Engineer: The target is a bacterial DUF465 domain-containing protein: MPQPRVNGAQTLDELRRQHRLLDAEIDHAETGPGQASPQIKELKRRRLELRDQIVRLEQDATRQA

The starting nanobody, numbered sequentially, is: EVQLLESGGGEVQPGGSLRLSCAASGFTFSSYGMSWYRQAPGKQREWVSTILSRGATDYAESVKGRFTISRDNAKNTLYLQMSSLRAEDTAVYYCAKVASFLTPLSSEAAYDYWGQGTLVTVKP

Structure prediction before any mutation:
Amino acid sequence: MPQPRVNGAQTLDELRRQHRLLDAEIDHAETGPGQASPQIKELKRRRLELRDQIVRLEQDATRQA
Amino acid sequence: EVQLLESGGGEVQPGGSLRLSCAASGFTFSSYGMSWYRQAPGKQREWVSTILSRGATDYAESVKGRFTISRDNAKNTLYLQMSSLRAEDTAVYYCAKVASFLTPLSSEAAYDYWGQGTLVTVKP
């Protein structure tokens, strides 16, 4: 199922911020103690999903411009 | 049964410090991101800070530099260390369990469980 659509420049900035947060989390998991491979794969899958949502919202914003 | 229980609230002078705790049970605490929210009288709940399961953190601009979120996964406990408290920090503080990263974490819709809150009062 596709995720609910999110519009607006404020929402897009917030999701980009969250993408950066998830990047930092993956860095912690790959360099910190207690590393677990299945958990890192799930974090990377979530990052990809979030990136796809951001791209979709960017395309919607461009059409409105 | 997911349960979140905040504690550590109280009265404090301006410039003072408090540490809030959130005891978690009923889920694998170490696998989920957690957030603090707050609600001042007559206002909507607002996002304060988030910590992800491996320690990545983020803060609302109004608290950045003054508040520090942390977690102890071995104790299933979330913390908020508050410093340099101001009157505008007076609120009921809630912990919340992150359910979705596809919704902004500043939106209550990103969370599936909430605690009952702990009151922080910064005296005028």
């Amino acid at each position: 199922m596709p995720q609910p659509r999110v519009n607006g420049a404020q929402t897009l900035d917030e999701l980009r911020r969250q993408h950066r947060l998830l990047d930092a989390e993956i860095d912690h998991a790959e360099t910190g103690p207690g590393q677990a491979s299945p958990q890192i794969k799930e974090l990377k899958r979530r990052r990809l999903e979030l990136r796809d949502q951001i791209v979709r919202l960017e395309q919607d914003a461009t059409r409105q411009a | 049964e997911v349960q979140l229980l905040e504690s550590g609230g109280g009265e404090v002078q301006p410039g003072g410090s408090l540490r809030l705790s959130c005891a978690a049970s009923g889920f694998t605490f170490s696998s989920y991101g957690m957030s603090w929210y707050r609600q001042a009288p007559g206002k909507q709940r607002e996002w304060v800070s988030t910590i992800l399961s491996r320690g990545a953190t983020d803060y609302a601009e109004s608290v950045k530099g003054r508040f520090t979120i942390s977690r102890d996964n071995a104790k299933n406990t979330l913390y908020l260390q508050m410093s340099s408290l101001r009157a505008e920090d007076t609120a009921v503080y809630y912990c919340a369990k992150v359910a979705s990263f596809l919704t902004p974490l500043s939106s209550e819709a990103a969370y599936d469980y909430w605690g009952q809150g702990t009151l922080v009062t910064v005296k005028p």

Analyst: All structures and effects on binding here are computed predictions, not measurements.

Engineer: The first design makes T103I and L105F in the binder's CDR3. Both original residues form backbone hydrogen bonds with target Gln18, which Leu105 also rests against. Is this a worse binder?

Analyst: No, it is predicted to bind better, and becomes the parent. The Gln18 contacts persist and binder Pro104 gains target Thr11, though binder Tyr59 loses a hydrogen bond to target Arg17. Larger hydrophobic side chains may seat the loop better, but neither substitution can be credited alone.

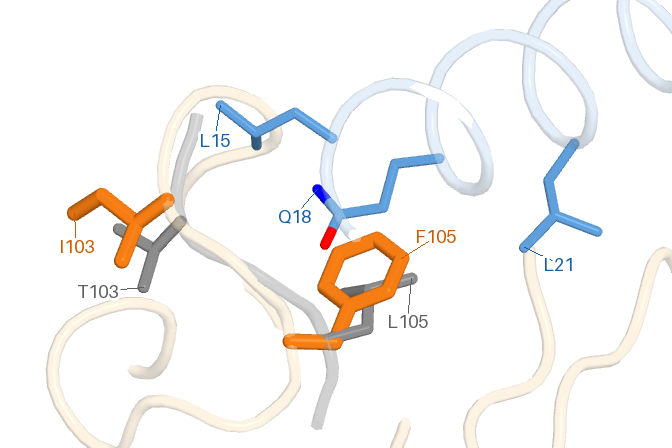
T103I and L105F, with old side chains gray, new ones orange, and target Leu15, Gln18 and Leu21 blue. In every panel, a dashed line is a polar contact in that particular model; the description keeps to bonds found in a majority of the models.

Engineer: Binder Leu52 in CDR2 touches target Leu21 and Glu25, while Phe105 holds target Gln18. Can I order L52Y with F105R without losing binding?

Analyst: No, predicted binding drops sharply. No reliable pose emerges, so crowding at 52 or misplaced charge at 105 are only guesses.

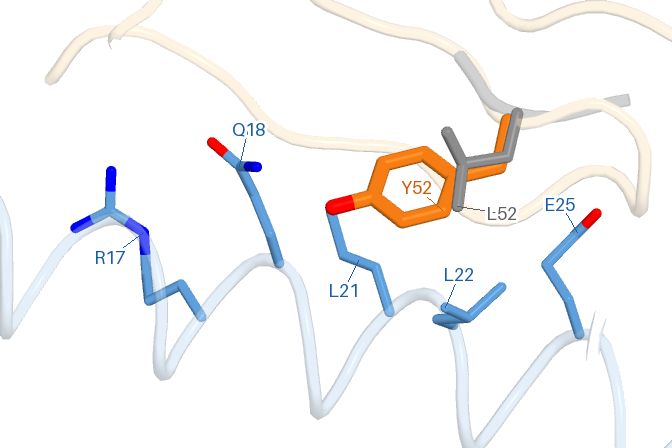
L52Y overlaid on the parent's pose, near target Leu21, Leu22 and Glu25.

Engineer: Binder Ser106 hydrogen-bonds to target Glu14. Is S106H favourable or unfavourable?

Analyst: Unfavourable, in the prediction. Histidine lies against Glu14 without the hydrogen bond, and apparently offers too little in exchange.

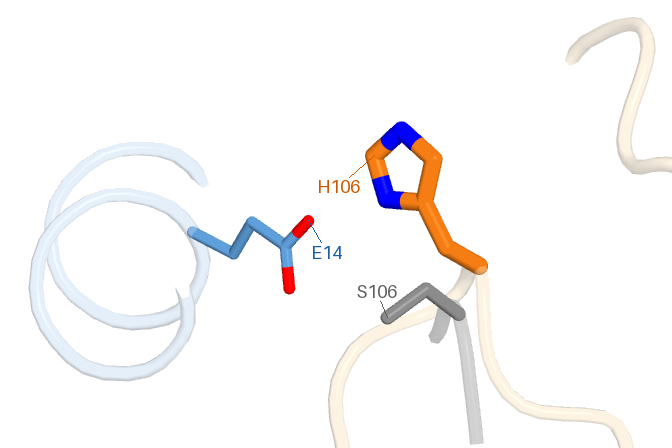
S106H beside target Glu14.

Engineer: Does replacing that same serine through S106R make a worse binder than the parent?

Analyst: No, modelled binding is about the same, and the parent keeps serine. Arginine touches target Glu14 but also approaches target Arg17. Attraction to the glutamate may offset both that repulsion and the missing hydrogen bond.

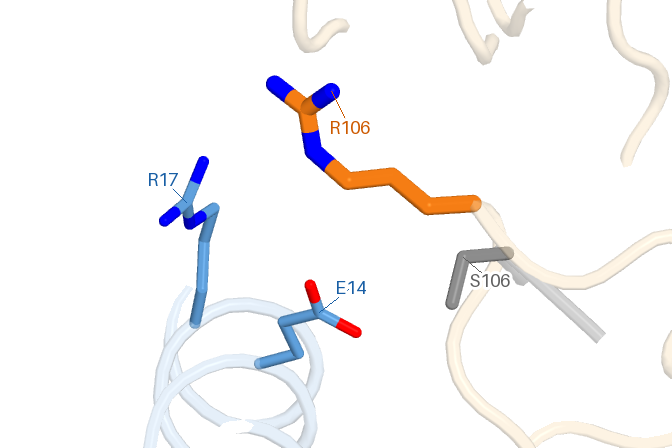
S106R with target Glu14 and Arg17.

Engineer: Binder Arg54 contacts target Glu25 and Ala29, with a backbone hydrogen bond to the former. Can I safely order R54F with F105P, which replaces a partner of target Gln18?

Analyst: No, binding is expected to fall steeply. The pose shifts, with Phe54 against target Glu25 and His28 and Pro105 only grazing Gln18. Binder Phe101 loses its bond to Gln18, and binder Leu102 trades target Glu49 and Leu50 for Leu43. Proline lacks a backbone NH and may disrupt CDR3, though its effect is not isolated.

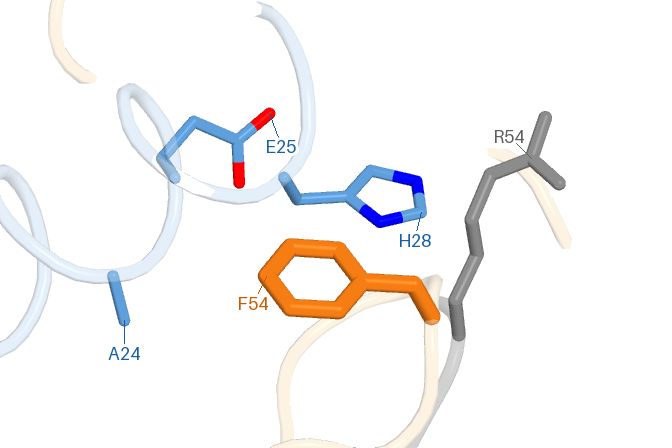
R54F near target Ala24, Glu25 and His28, with the parent overlaid on the new pose.

Engineer: Binder Ile103 makes a backbone hydrogen bond with target Gln18. State whether I103L is favourable.

Analyst: It is predicted to be unfavourable. That bond survives and binder Phe105 gains target Leu21, but binder Pro104 loses target Thr11. Isoleucine's branching near the backbone may position the loop better.

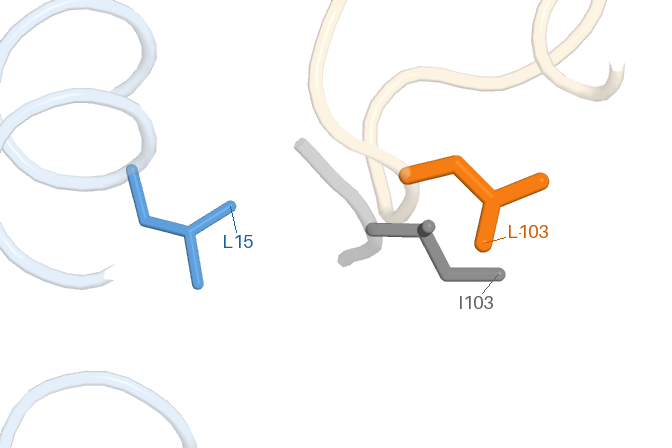
I103L beside target Leu15.

Engineer: Binder Phe101 lies against target Leu22 and has a backbone bond to Gln18. Is binding worse after F101G?

Analyst: Yes, far worse by prediction, with no dependable placement on the target. Glycine removes the ring and adds flexibility, probably costing both hydrophobic contact and loop shape.

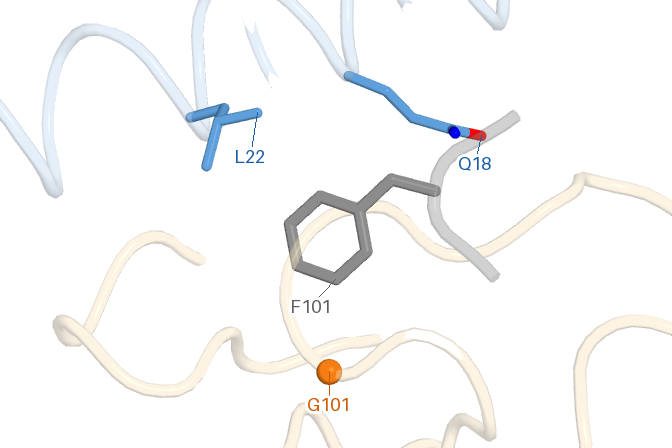
F101G overlaid on the parent's pose, with target Gln18 and Leu22.

Engineer: Binder Ala56 touches target Leu21 and Glu25, and binder Asp58 touches Leu21 and forms a salt bridge with target Arg17. Can I order A56V with D58K without worry?

Analyst: No, a large loss is predicted, and the pose is uncertain. Lysine would turn the salt bridge into repulsion, and valine may crowd the helix. Either could be responsible.

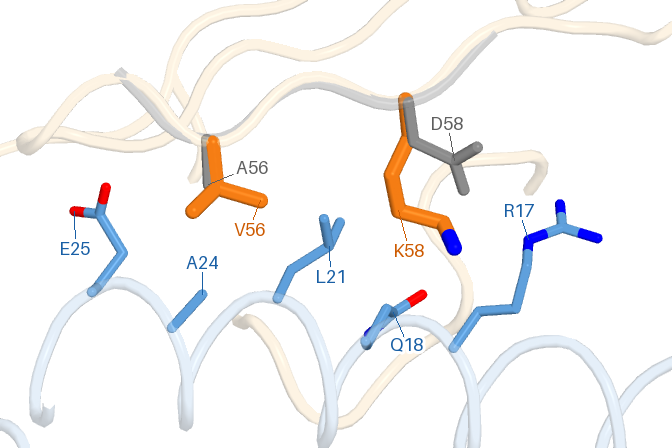
A56V and D58K overlaid on the parent's pose, near target Arg17, Leu21 and Glu25.

Engineer: How does F105Q rate, replacing the binder's ring against target Gln18?

Analyst: Strongly unfavourable in the model, which settles on no convincing complex. Glutamine could still make the backbone bond, so the side chain's hydrophobic bulk probably matters.

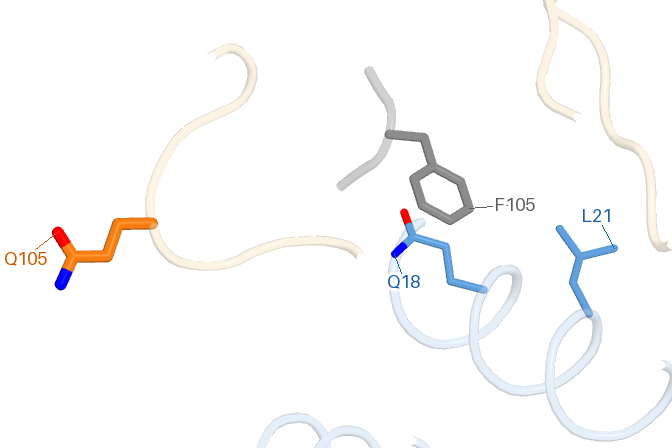
F105Q overlaid on the parent's pose, beside target Gln18 and Leu21.

Engineer: Binder Gly55 has a backbone hydrogen bond to target Glu25, and Ser106 bonds to target Glu14. Is the binder worse with G55L and S106I?

Analyst: Yes, it is expected to bind much worse, and its placement is unclear. The CDR2 turn may need glycine's flexibility, and isoleucine lacks serine's hydroxyl, but these effects cannot be separated.

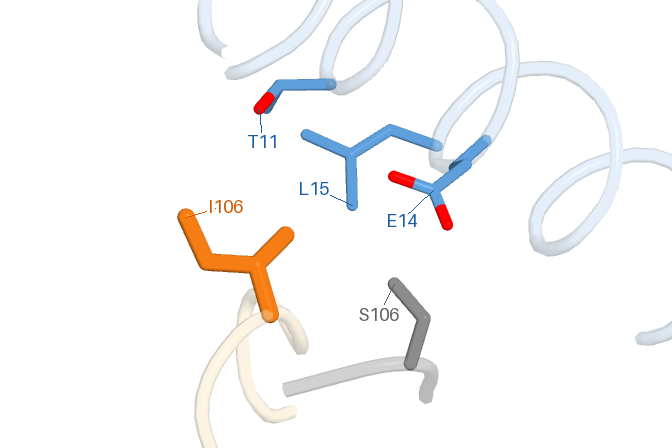
S106I overlaid on the parent's pose, near target Thr11, Glu14 and Leu15.

Engineer: D58E and F105V change the binder's partners for target Arg17 and Gln18, respectively. Can I order them and keep binding?

Analyst: No, computed binding falls heavily, leaving no trustworthy pose. Glutamate keeps the charge but may be too long, while valine may be too small to replace the ring.

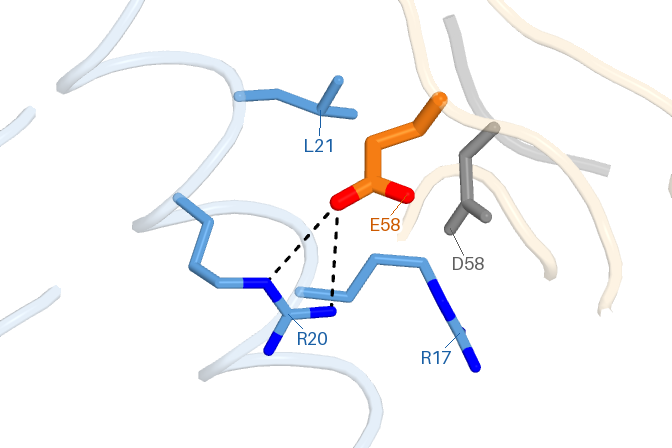
D58E with target Arg17, Arg20 and Leu21.

Engineer: Binder Pro104 nestles against target Thr11, Glu14 and Leu15, and Ala56 against target Leu21 and Glu25. Is A56V with P104V favourable or unfavourable?

Analyst: Very unfavourable, by prediction, with no reliable contacts to inspect. Losing proline's rigidity may matter, but both designs containing A56V fare badly, so that substitution could also explain it.

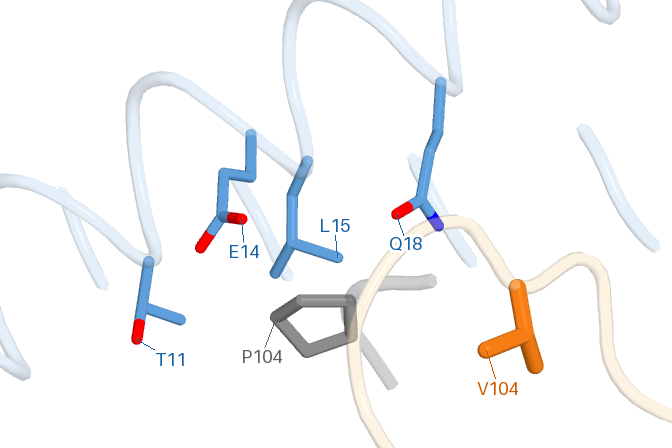
P104V overlaid on the parent's pose, near target Thr11, Glu14 and Leu15.

Engineer: R54Y replaces the binder's arginine lying across target Glu25 and Ala29. Does it bind worse than the parent?

Analyst: No, it is predicted to bind far better, and becomes the new parent. Tyr54 keeps those contacts, reaches target Leu43 and adds a backbone hydrogen bond to target His28. Binder Ala56 gains target Ala24 and a backbone bond to His28, while binder Tyr59 regains target Arg17. The ring plausibly covers the nonpolar surface between Ala29 and Leu43, steadying CDR2.

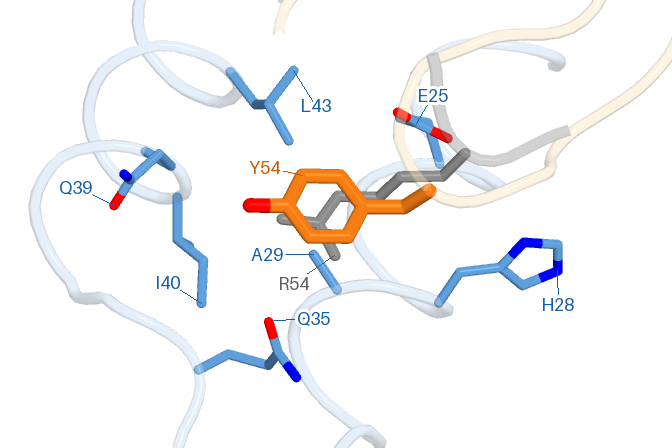
R54Y among target Glu25, His28, Ala29 and Leu43.

Engineer: In this parent, Leu52 still touches target Leu21 and Glu25. Can I order L52N without risking binding?

Analyst: No, expected binding drops greatly, with no credible pose. Asparagine is close in size but polar, and probably a poor partner for the target's leucine.

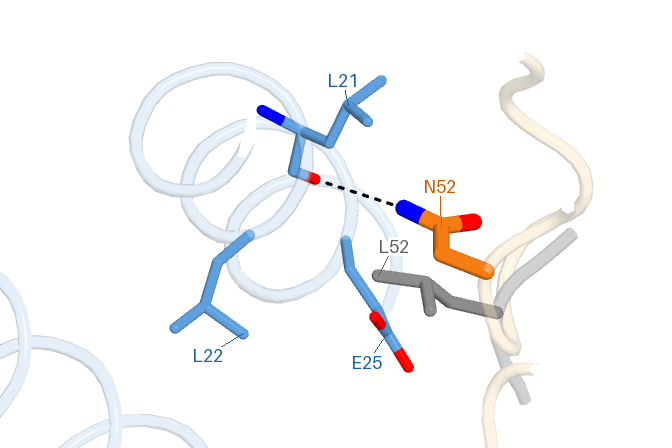
L52N beside target Leu21, Leu22 and Glu25.

Engineer: Binder Tyr54 spans target Glu25, Ala29 and Leu43, and Phe105 now touches target Gln18 and Leu21. State whether Y54V with F105W is favourable.

Analyst: The pair is predicted to be strongly unfavourable. Trp105 retains phenylalanine's contacts, but Val54 loses Ala29, Leu43 and the backbone bond to target His28. Binder Ala56 and Asp58 also lose contacts. That suggests valine is too short, although tryptophan may contribute to the loss.

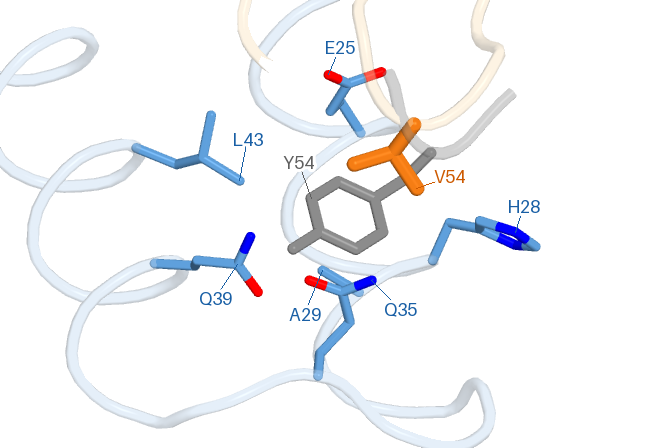
Y54V with target Glu25, His28, Ala29 and Leu43.

Engineer: Is the binder worse after L52K, again replacing the leucine against target Leu21 and Glu25?

Analyst: Yes, modelled binding is far weaker, and no clear pose results. Despite the nearby glutamate, a charge seems poorly suited to this hydrophobic contact.

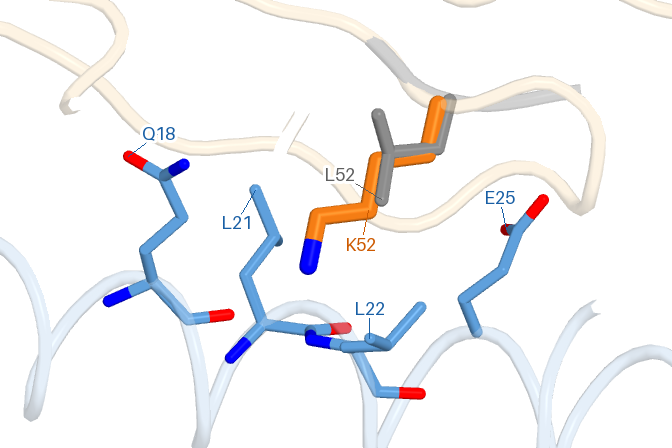
L52K overlaid on the parent's pose, near target Leu21, Leu22 and Glu25.

Engineer: Which design is best overall?

Analyst: The one carrying R54Y, T103I and L105F. It is predicted to bind far better than the start, with moderate confidence in its interface: EVQLLESGGGEVQPGGSLRLSCAASGFTFSSYGMSWYRQAPGKQREWVSTILSYGATDYAESVKGRFTISRDNAKNTLYLQMSSLRAEDTAVYYCAKVASFLIPFSSEAAYDYWGQGTLVTVKP

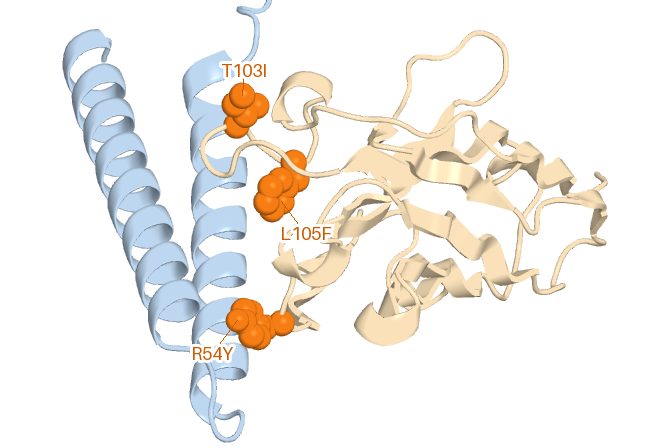
The final complex, with the target pale blue, the binder pale orange, and the side chains from R54Y, T103I and L105F as orange spheres.

Engineer: What does this target want from a binder?

Analyst: The predictions favour backbone hydrogen bonds to two anchors on the target's helical face, Glu25 for CDR2 and Gln18 for CDR3, with hydrophobic packing around them.

In the binder's CDR2, they favour leucine at 52 against target Leu21 and tyrosine at 54 reaching target Leu43. Small residues at 55 and 56, and Asp58 facing target Arg17, look worth keeping, though that evidence comes from paired substitutions.

In CDR3, they favour Phe101 against target Leu22, isoleucine over leucine at 103, and a sizeable hydrophobic residue such as phenylalanine at 105. Pro104 is probably worth retaining, and 106 accepts serine or arginine better than histidine. The clearest things to avoid are polar or charged side chains at 52, glycine at 101 and glutamine at 105.